Nanobody edits against a bacterial head-tail adaptor protein

Target, the head-tail adaptor protein: MKSRFSRYNDGMLYVCEQRQQDTDFSAVKNARSMKDLNKILKLAYEERSKRDEDIQFAESIGRSLSMKVKTRSNEKVDSTKKITIGDKLYSIINIDHDRTAKEMYLYLEEERTIK

Starting nanobody, numbered sequentially like the target rather than by an antibody scheme: QVQLQESGGGLVQPGGSLRLSCAASGSGAIIINMGWYRQVPGKERELVATINILGSTQFADSARGRFTISRGNAKNTVYLQMNNLKPEDTAVYYCWSYASGRRLENTWGQGTQVTVSS

Folding the sequences together gives this model.
């Protein structure tokens, strides 16, 4: 029924969590290289323009909105996860689900470059 | 920083109900999300349900329709109402919060055991 579309063609992101070996508390929260992250999912994404209300929400909670992306919905994605795009690590400020379209918007704050 | 206190776990028969509560206290960080994850020994911790500061919710497919999640009026307390419990719901349930302080941080509770057995 649905033909192939050119949506989500801005690249791939990885959904990551900290490795859960011997390094429990503070090491988990302060990942310093890609090897400290367990990539659990790869998603194609489309970058979306930030609206003024998106920026204002981030500022109201003391954050800075770096990037807004749209992907297909996936229930493994929640705020406990980190996002990588290229060599950059992002925290998730917010997730908006469009259940009718089965898509989600990720509102991202850049943390740092990861080597 | 943020401290989480869970309550409400226990032993219940199949088809029964439990209500989990979690209260956050501590620093002046803004709590953006709260929710519940669960873990069966030997498996990874998995999402059950979350609710954000705007009231938007997310549920695992296994919980949708049977569980509801809500936040208290001050938004520092989260409740998970679990109905029609099944043996496969047996797990340690962890309260989780996501807060904006100096940085975005996840905090986990100590966990509360839920056992569904006849």
């Amino acid at each position: 029924m649905k033909s192939r579309f050119s949506r989500y063609n801005d690249g791939m992101l990885y959904v990551c969590e900290q490795r859960q070996q011997d390094t429990d508390f503070s090491a988990v929260k302060n990942a310093r290289s890609m090897k400290d992250l367990n990539k659990i999912l790869k998603l194609a994404y489309e970058e979306r323009s930030k609206r003024d209300e998106d920026i204002q929400f981030a500022e109201s909670i003391g954050r800075s909105l770096s990037m807004k992306v749209k992907t297909r919905s996936n229930e493994k994605v929640d705020s406990t996860k980190k996002i990588t795009i290229g060599d950059k690590l992002y925290s998730i400020i917010n997730i908006d689900h469009d259940r009718t379209a089965k898509e989600m918007y990720l509102y991202l704050e850049e943390e740092r470059t990861i080597k | 920083q943020v401290q989480l206190q869970e309550s409400g776990g226990g032993l219940v028969q199949p088809g029964g109900s439990l209500r989990l509560s979690c209260a956050a206290s501590g620093s002046g960080a803004i709590i953006i999300n709260m929710g519940w994850y669960r873990q069966v020994p030997g498996k990874e911790r998995e999402l059950v349900a979350t609710i954000n500061i705007l009231g938007s919710t997310q549920f695992a497919d296994s919980a949708r329709g049977r569980f509801t999640i809500s936040r208290g009026n001050a938004k520092n307390t989260v409740y998970l109402q679990m109905n029609n419990l099944k043996p496969e719901d047996t797990a340690v349930y962890y309260c989780w919060s996501y807060a904006s302080g100096r940085r975005l941080e996840n905090t986990w509770g100590q966990g509360t055991q839920v056992t569904v057995s006849s």

All structures and binding outcomes here are computed predictions, not measurements.

The first candidate combines p.Ile30Pro, p.Ile32Thr and p.Leu54Phe. Both CDR1 isoleucines rest against target Ile61, and Leu54 in CDR2 lies on target Phe57. The predicted effect is strongly negative, and the starting design remains the baseline. No reliable pose emerges, so blame cannot be assigned, though losing hydrophobic cover over Ile61 is one possibility.

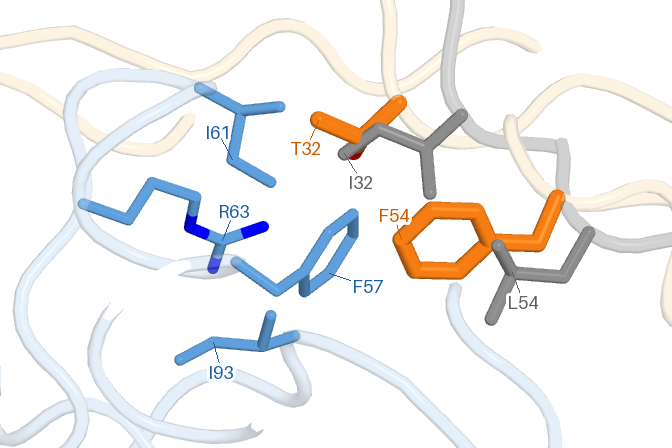
The edits p.Leu54Phe and p.Ile32Thr near target Phe57 and Ile61, with old side chains gray, new ones orange and target residues blue. In every panel, a dashed line is a polar contact in that particular model; only those that persist from model to model count as bonds in the text.

Next come p.Asn33Asp, p.Gln58Phe and p.Arg102Gly. Asn33 hydrogen-bonds to target Ser79, Gln58 bonds to the backbone of target Val77 and touches His97, and Arg102 in CDR3 grazes target Arg63. Computed binding goes up, and all three edits enter the baseline. Asp33 keeps the Ser79 bond, Gly102 stays peripheral, and Phe58 lies against target Glu75 and His97. The ring's broad surface may help, as may removing a positive charge near Arg63, but this candidate cannot separate them.

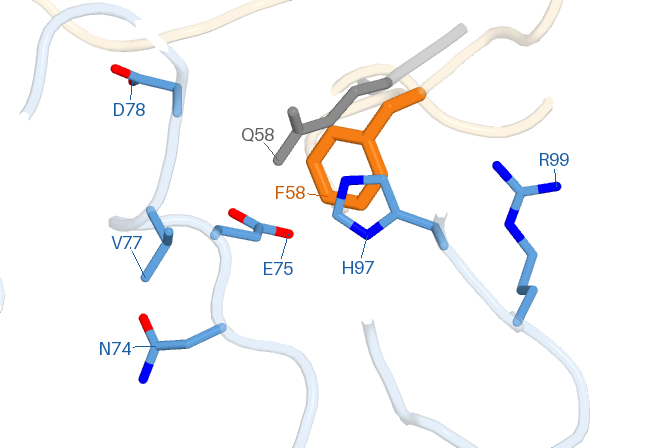
The edit p.Gln58Phe with target Glu75, Val77 and His97.

The following candidate carries p.Leu54Tyr, p.Ser100Arg and p.Leu104Phe. Leu54 touches target Phe57, Ser100 hydrogen-bonds to target Arg63 and the Ile61 backbone, and Leu104 leans on target Arg63 and Ile93. It is predicted to bind far more weakly and is dropped. The pose is uncertain, although a long cation beside Arg63 is a plausible liability.

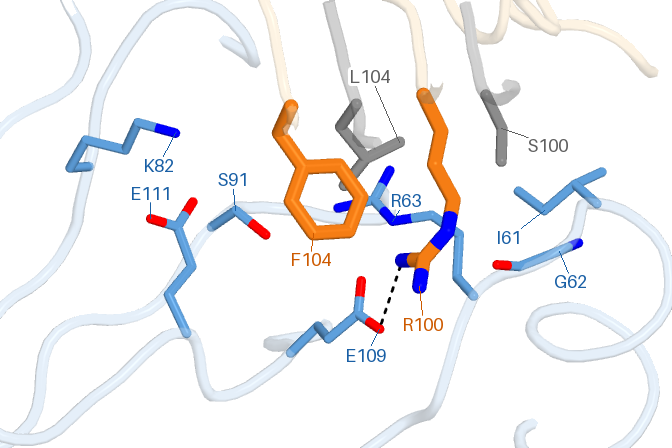
The edits p.Leu104Phe and p.Ser100Arg near target Ile61 and Arg63.

With p.Asp33Arg, p.Ser100Asp and p.Gly101Gln, the residues replaced are the partner of target Ser79, the serine bonded to target Ile61 and Arg63, and a glycine skimming Arg63. The modelled interaction gets much weaker, and the baseline stands. Without a dependable pose, crowding by the larger side chains is only a guess.

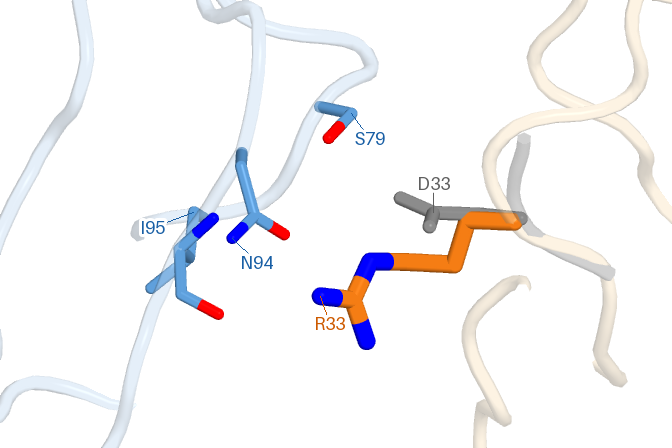
The edit p.Asp33Arg, laid onto the baseline pose, with target Ser79, Asn94 and Ile95.

On its own, p.Leu104Val shortens the side chain that meets target Arg63 and Ile93. This is predicted to be severely deleterious and is not kept. The complex no longer settles convincingly. Valine is also hydrophobic, so leucine's reach or shape probably matters.

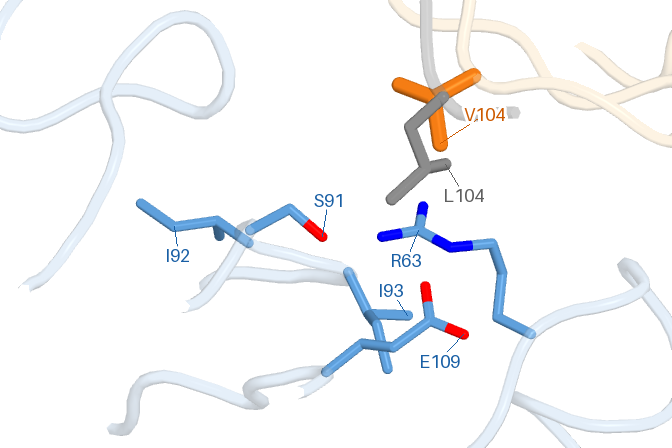
The edit p.Leu104Val with target Arg63 and Ile93.

Then p.Leu54Phe returns alone, replacing the leucine on target Phe57. The predicted effect is positive, and Phe54 joins the baseline. It keeps that contact, now ring against ring, which probably suits this hydrophobic patch. Elsewhere, binder Ile32 reaches target Asn94, Leu47 meets target Glu75, and Asn52 bonds to the backbone of target Ile95. In hindsight, the CDR1 edits look the likelier trouble in the first candidate, although the background differs.

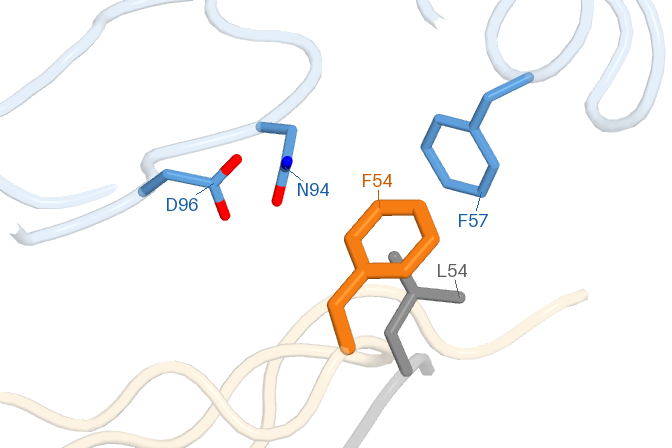
The edit p.Leu54Phe with target Phe57, Asn94 and Asp96.

Another candidate joins p.Asn52Ser, p.Thr57Leu and p.Leu104Tyr. Asn52 hydrogen-bonds to target Asn94, Asp96 and the Ile95 backbone, Thr57 bonds to target Arg99, and Leu104 rests on target Arg63. Computed binding goes down sharply, so none is retained. Ser52 has no lasting contact and Leu57 only brushes the target, while Tyr104 keeps Arg63, adds target Ser91 and Ile93, and bonds to Glu109. Those gains apparently cannot offset the losses, among which the Asn52 network stands out.

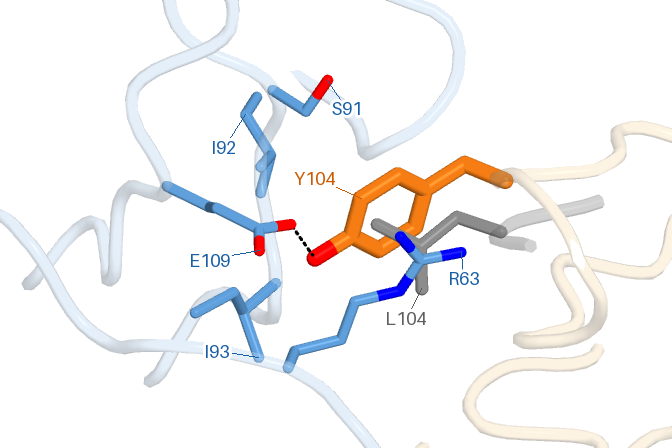
The edit p.Leu104Tyr with target Arg63, Ser91, Ile93 and Glu109.

In CDR3, p.Trp96His replaces a large ring lying across target Ser79 and Thr80. The candidate is predicted to bind more tightly and becomes the baseline. His96 keeps only Thr80, so added contact is not the explanation. A smaller, more polar ring may simply suit this hydroxyl-bearing loop.

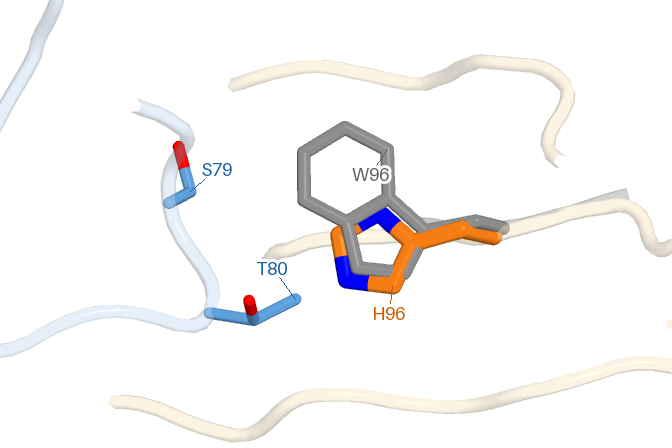
The edit p.Trp96His with target Ser79 and Thr80.

Next are p.Ile53Val, p.Tyr98Leu and p.Asn106Asp. Ile53 touches target Phe57, Tyr98 lies on target Ser79 and Ile92 and bonds to the latter's backbone, and Asn106 meets target Thr80. The modelled interaction gets weaker, leaving the baseline unchanged. Val53 still reaches Phe57, but Leu98 loses Ile92 and Asp106 makes only glancing contact. Either loss could contribute.

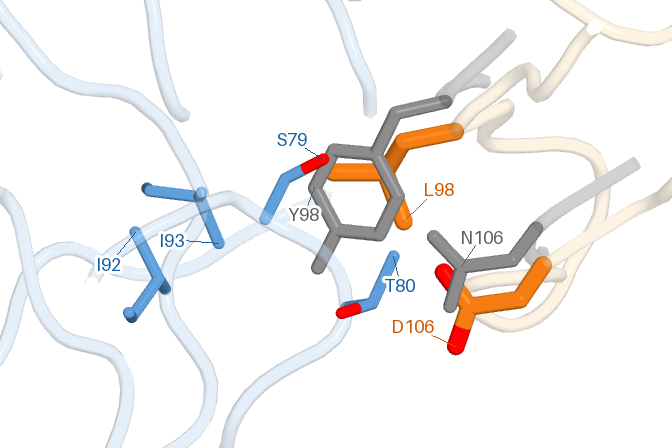
The edits p.Tyr98Leu and p.Asn106Asp with target Ser79, Thr80 and Ile92.

The single edit p.Arg103Gly removes a side chain that just skims target Arg63. It is predicted to be neutral and is not adopted. Gly103 is equally marginal, suggesting that this side chain contributes little.

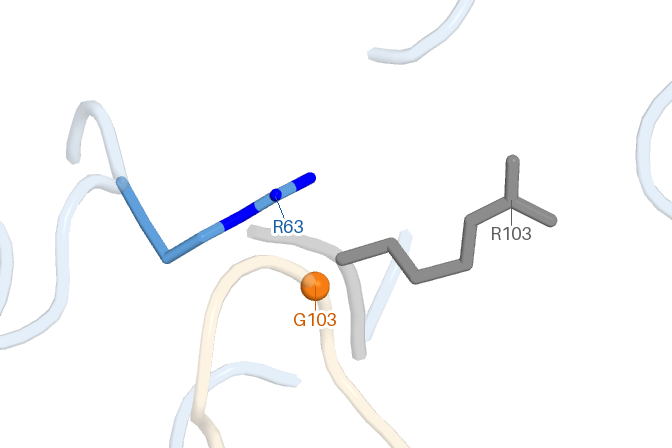
The edit p.Arg103Gly with target Arg63.

Now p.Phe54Tyr, p.Ser56Arg and p.Leu104Thr are combined. Phe54 sits on target Phe57, Ser56 bonds to the backbone of target His97, and Leu104 contacts target Arg63. Here the predicted effect is strongly negative, and the candidate is set aside. Tyr54 holds its contact, but Arg56 loses the backbone bond and Thr104 has no stable partner. Threonine is short and branched like valine, so the same lack of reach may be involved.

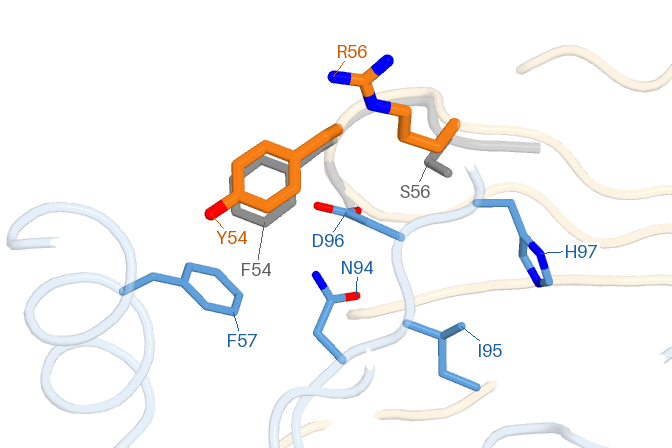
The edits p.Phe54Tyr and p.Ser56Arg with target Phe57, Asp96 and His97.

The set p.Ile30Ala, p.Ser56Arg and p.Phe59Trp alters the residues touching target Ile61, the His97 backbone and Arg99, respectively. Computed binding goes down, and the baseline stays. Ala30 and Trp59 keep their partners, whereas Arg56 only grazes target Asp96 and His97. The missing serine bond is a reasonable suspect, though it is not tested alone.

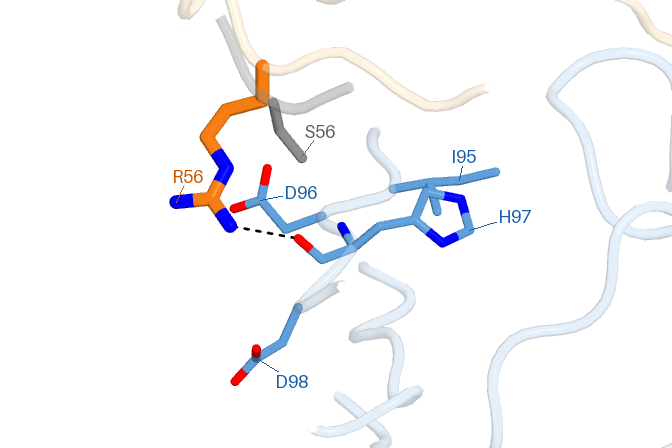
The edit p.Ser56Arg with target Asp96 and His97.

A further candidate has p.Asp33Arg, p.Ser56Pro and p.His96Leu, replacing the partners of target Ser79, the His97 backbone and Thr80. It is predicted to bind much more weakly and is discarded. No trustworthy pose is available to explain this, though both candidates containing Arg33 end that way.

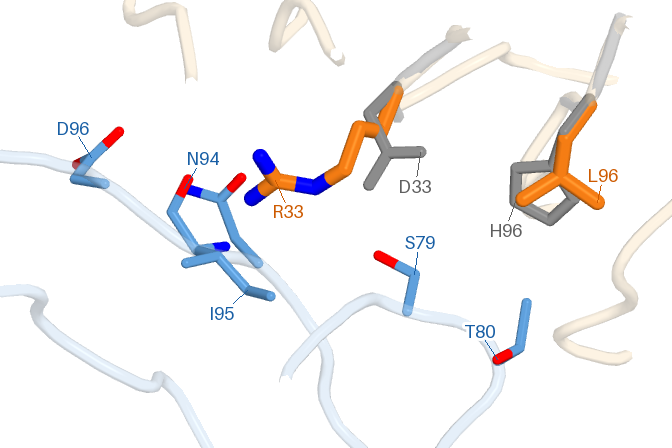
The edits p.Asp33Arg and p.His96Leu, laid onto the baseline pose, with target Ser79 and Thr80.

The reversion p.Phe58Gln takes away the ring lying against target Glu75 and His97. This is predicted to be deleterious, so Phe58 stays. Gln58 touches and hydrogen-bonds to His97 but lets go of Glu75, and binder Asn52 loses its bond to target Asp96. The ring therefore seems useful in its own right, and probably contributed to the earlier joint gain.

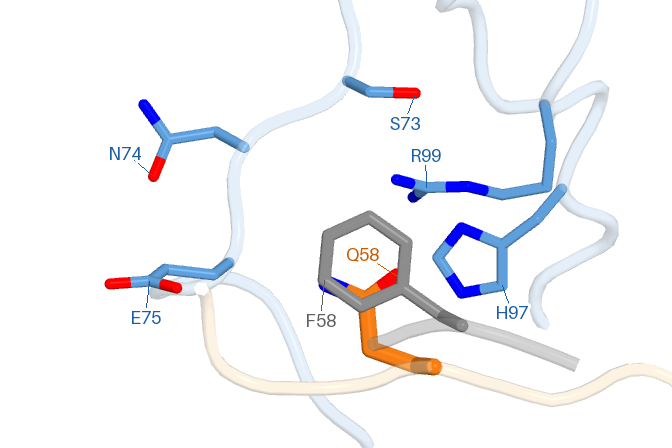
The edit p.Phe58Gln with target Glu75 and His97.

With p.Tyr98Gly, the side chain spanning target Ser79 and Ile92 disappears. The modelled interaction gets weaker, and the tyrosine is kept. Gly98 scarcely reaches Ser79 and, like leucine, loses both the Ile92 contact and its backbone bond. Tyrosine's length and hydroxyl probably account for the difference.

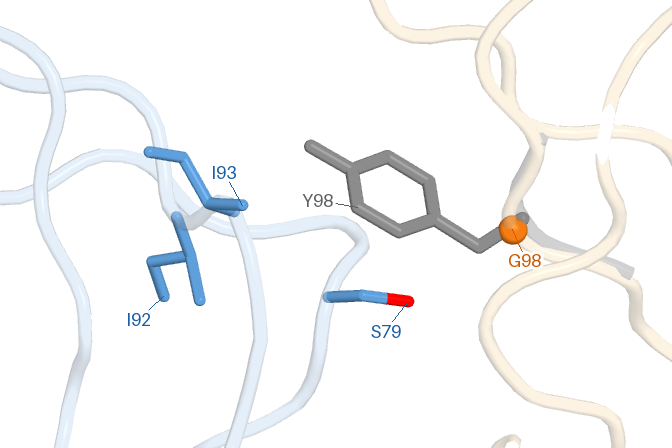
The edit p.Tyr98Gly with target Ser79 and Ile92.

Then p.Phe58Pro changes the residue against target Glu75 and His97 again. Computed binding goes down steeply, and the baseline holds. Pro58 retains only His97, while the binder's Ile32, Leu47 and Asn52 lose target Asn94, Glu75 and Asp96, respectively. Beyond removing the aromatic ring, proline may distort the backbone, which would explain a heavier cost than glutamine's.

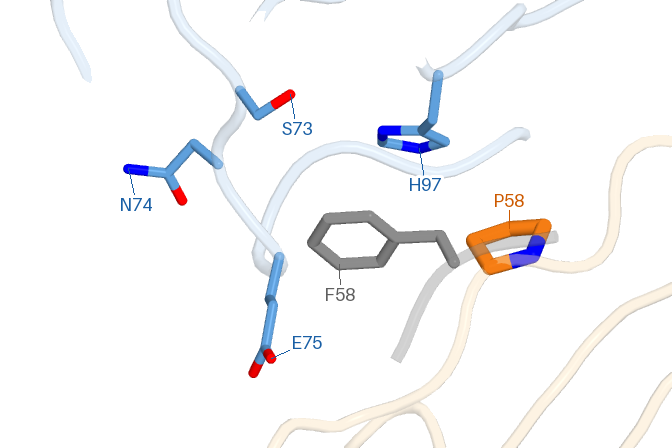
The edit p.Phe58Pro with target Glu75 and His97.

The next candidate groups p.Ile32Thr, p.Thr57Gln and p.Ser100Lys. Ile32 touches target Ile61 and Asn94, Thr57 now only brushes target His97 and Arg99, and Ser100 nestles against target Ile61, bonding to its backbone. The combination is predicted to be strongly deleterious and is rejected. Its pose is unreliable, as with every candidate carrying Thr32 or a charged residue at binder position 100, but neither change is isolated.

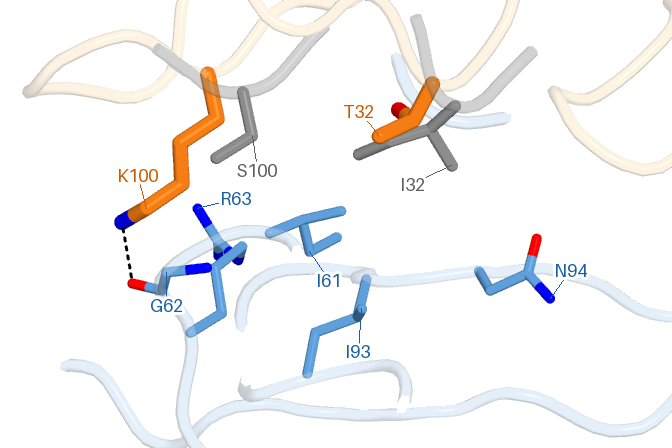
The edits p.Ser100Lys and p.Ile32Thr with target Ile61, Arg63 and Asn94.

The edit p.Ile30Val trims a side chain resting on target Ile61. Computed binding is essentially unchanged, and Ile30 stays. Valine keeps the contact, so the extra carbon appears dispensable.

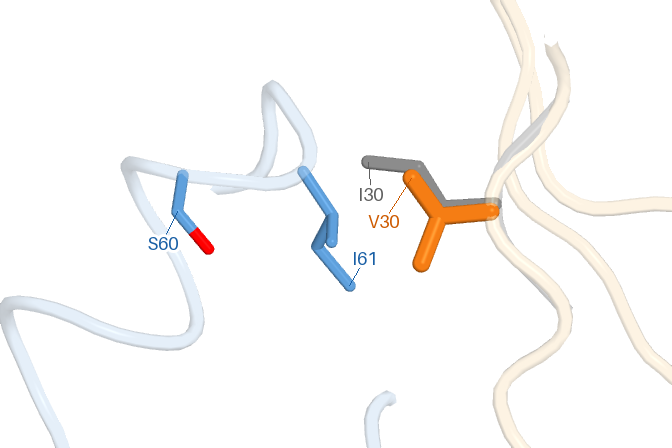
The edit p.Ile30Val with target Ser60 and Ile61.

The best design carries p.Asn33Asp, p.Leu54Phe, p.Gln58Phe, p.Trp96His and p.Arg102Gly. It has a confidently modelled interface and is predicted to bind far more tightly than the starting nanobody.

Final sequence: QVQLQESGGGLVQPGGSLRLSCAASGSGAIIIDMGWYRQVPGKERELVATINIFGSTFFADSARGRFTISRGNAKNTVYLQMNNLKPEDTAVYYCHSYASGGRLENTWGQGTQVTVSS

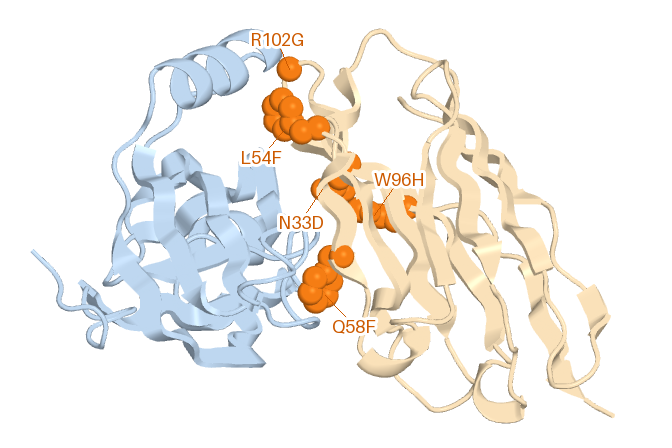
The final complex, with the target pale blue, the binder pale orange and side chains that differ from the start as orange spheres.

For this target, the predictions favor hydrophobic cover over the helical residues Phe57 and Ile61, supplied by binder Ile53, Phe54, Ile32 and either isoleucine or valine at 30. Single edits support phenylalanine at binder position 54 and at 58, where it spans target Glu75 and His97. They also favor histidine over tryptophan at 96, beside target Thr80, tyrosine at 98 to reach target Ile92, and leucine at 104 against target Arg63.

On the less direct evidence of combined edits, the predictions favor compact hydrogen-bonding residues in the binder: Asp33 for target Ser79, Asn52 for the strand from Asn94 to Asp96, Ser56 for the His97 backbone and Ser100 for the Ile61 backbone. The binder's Arg103 side chain appears optional. The clearest things to avoid are proline at 58, valine at 104 and stripping away Tyr98, while arginine at 33 or 56, threonine at 32 and charge at 100 remain suspect.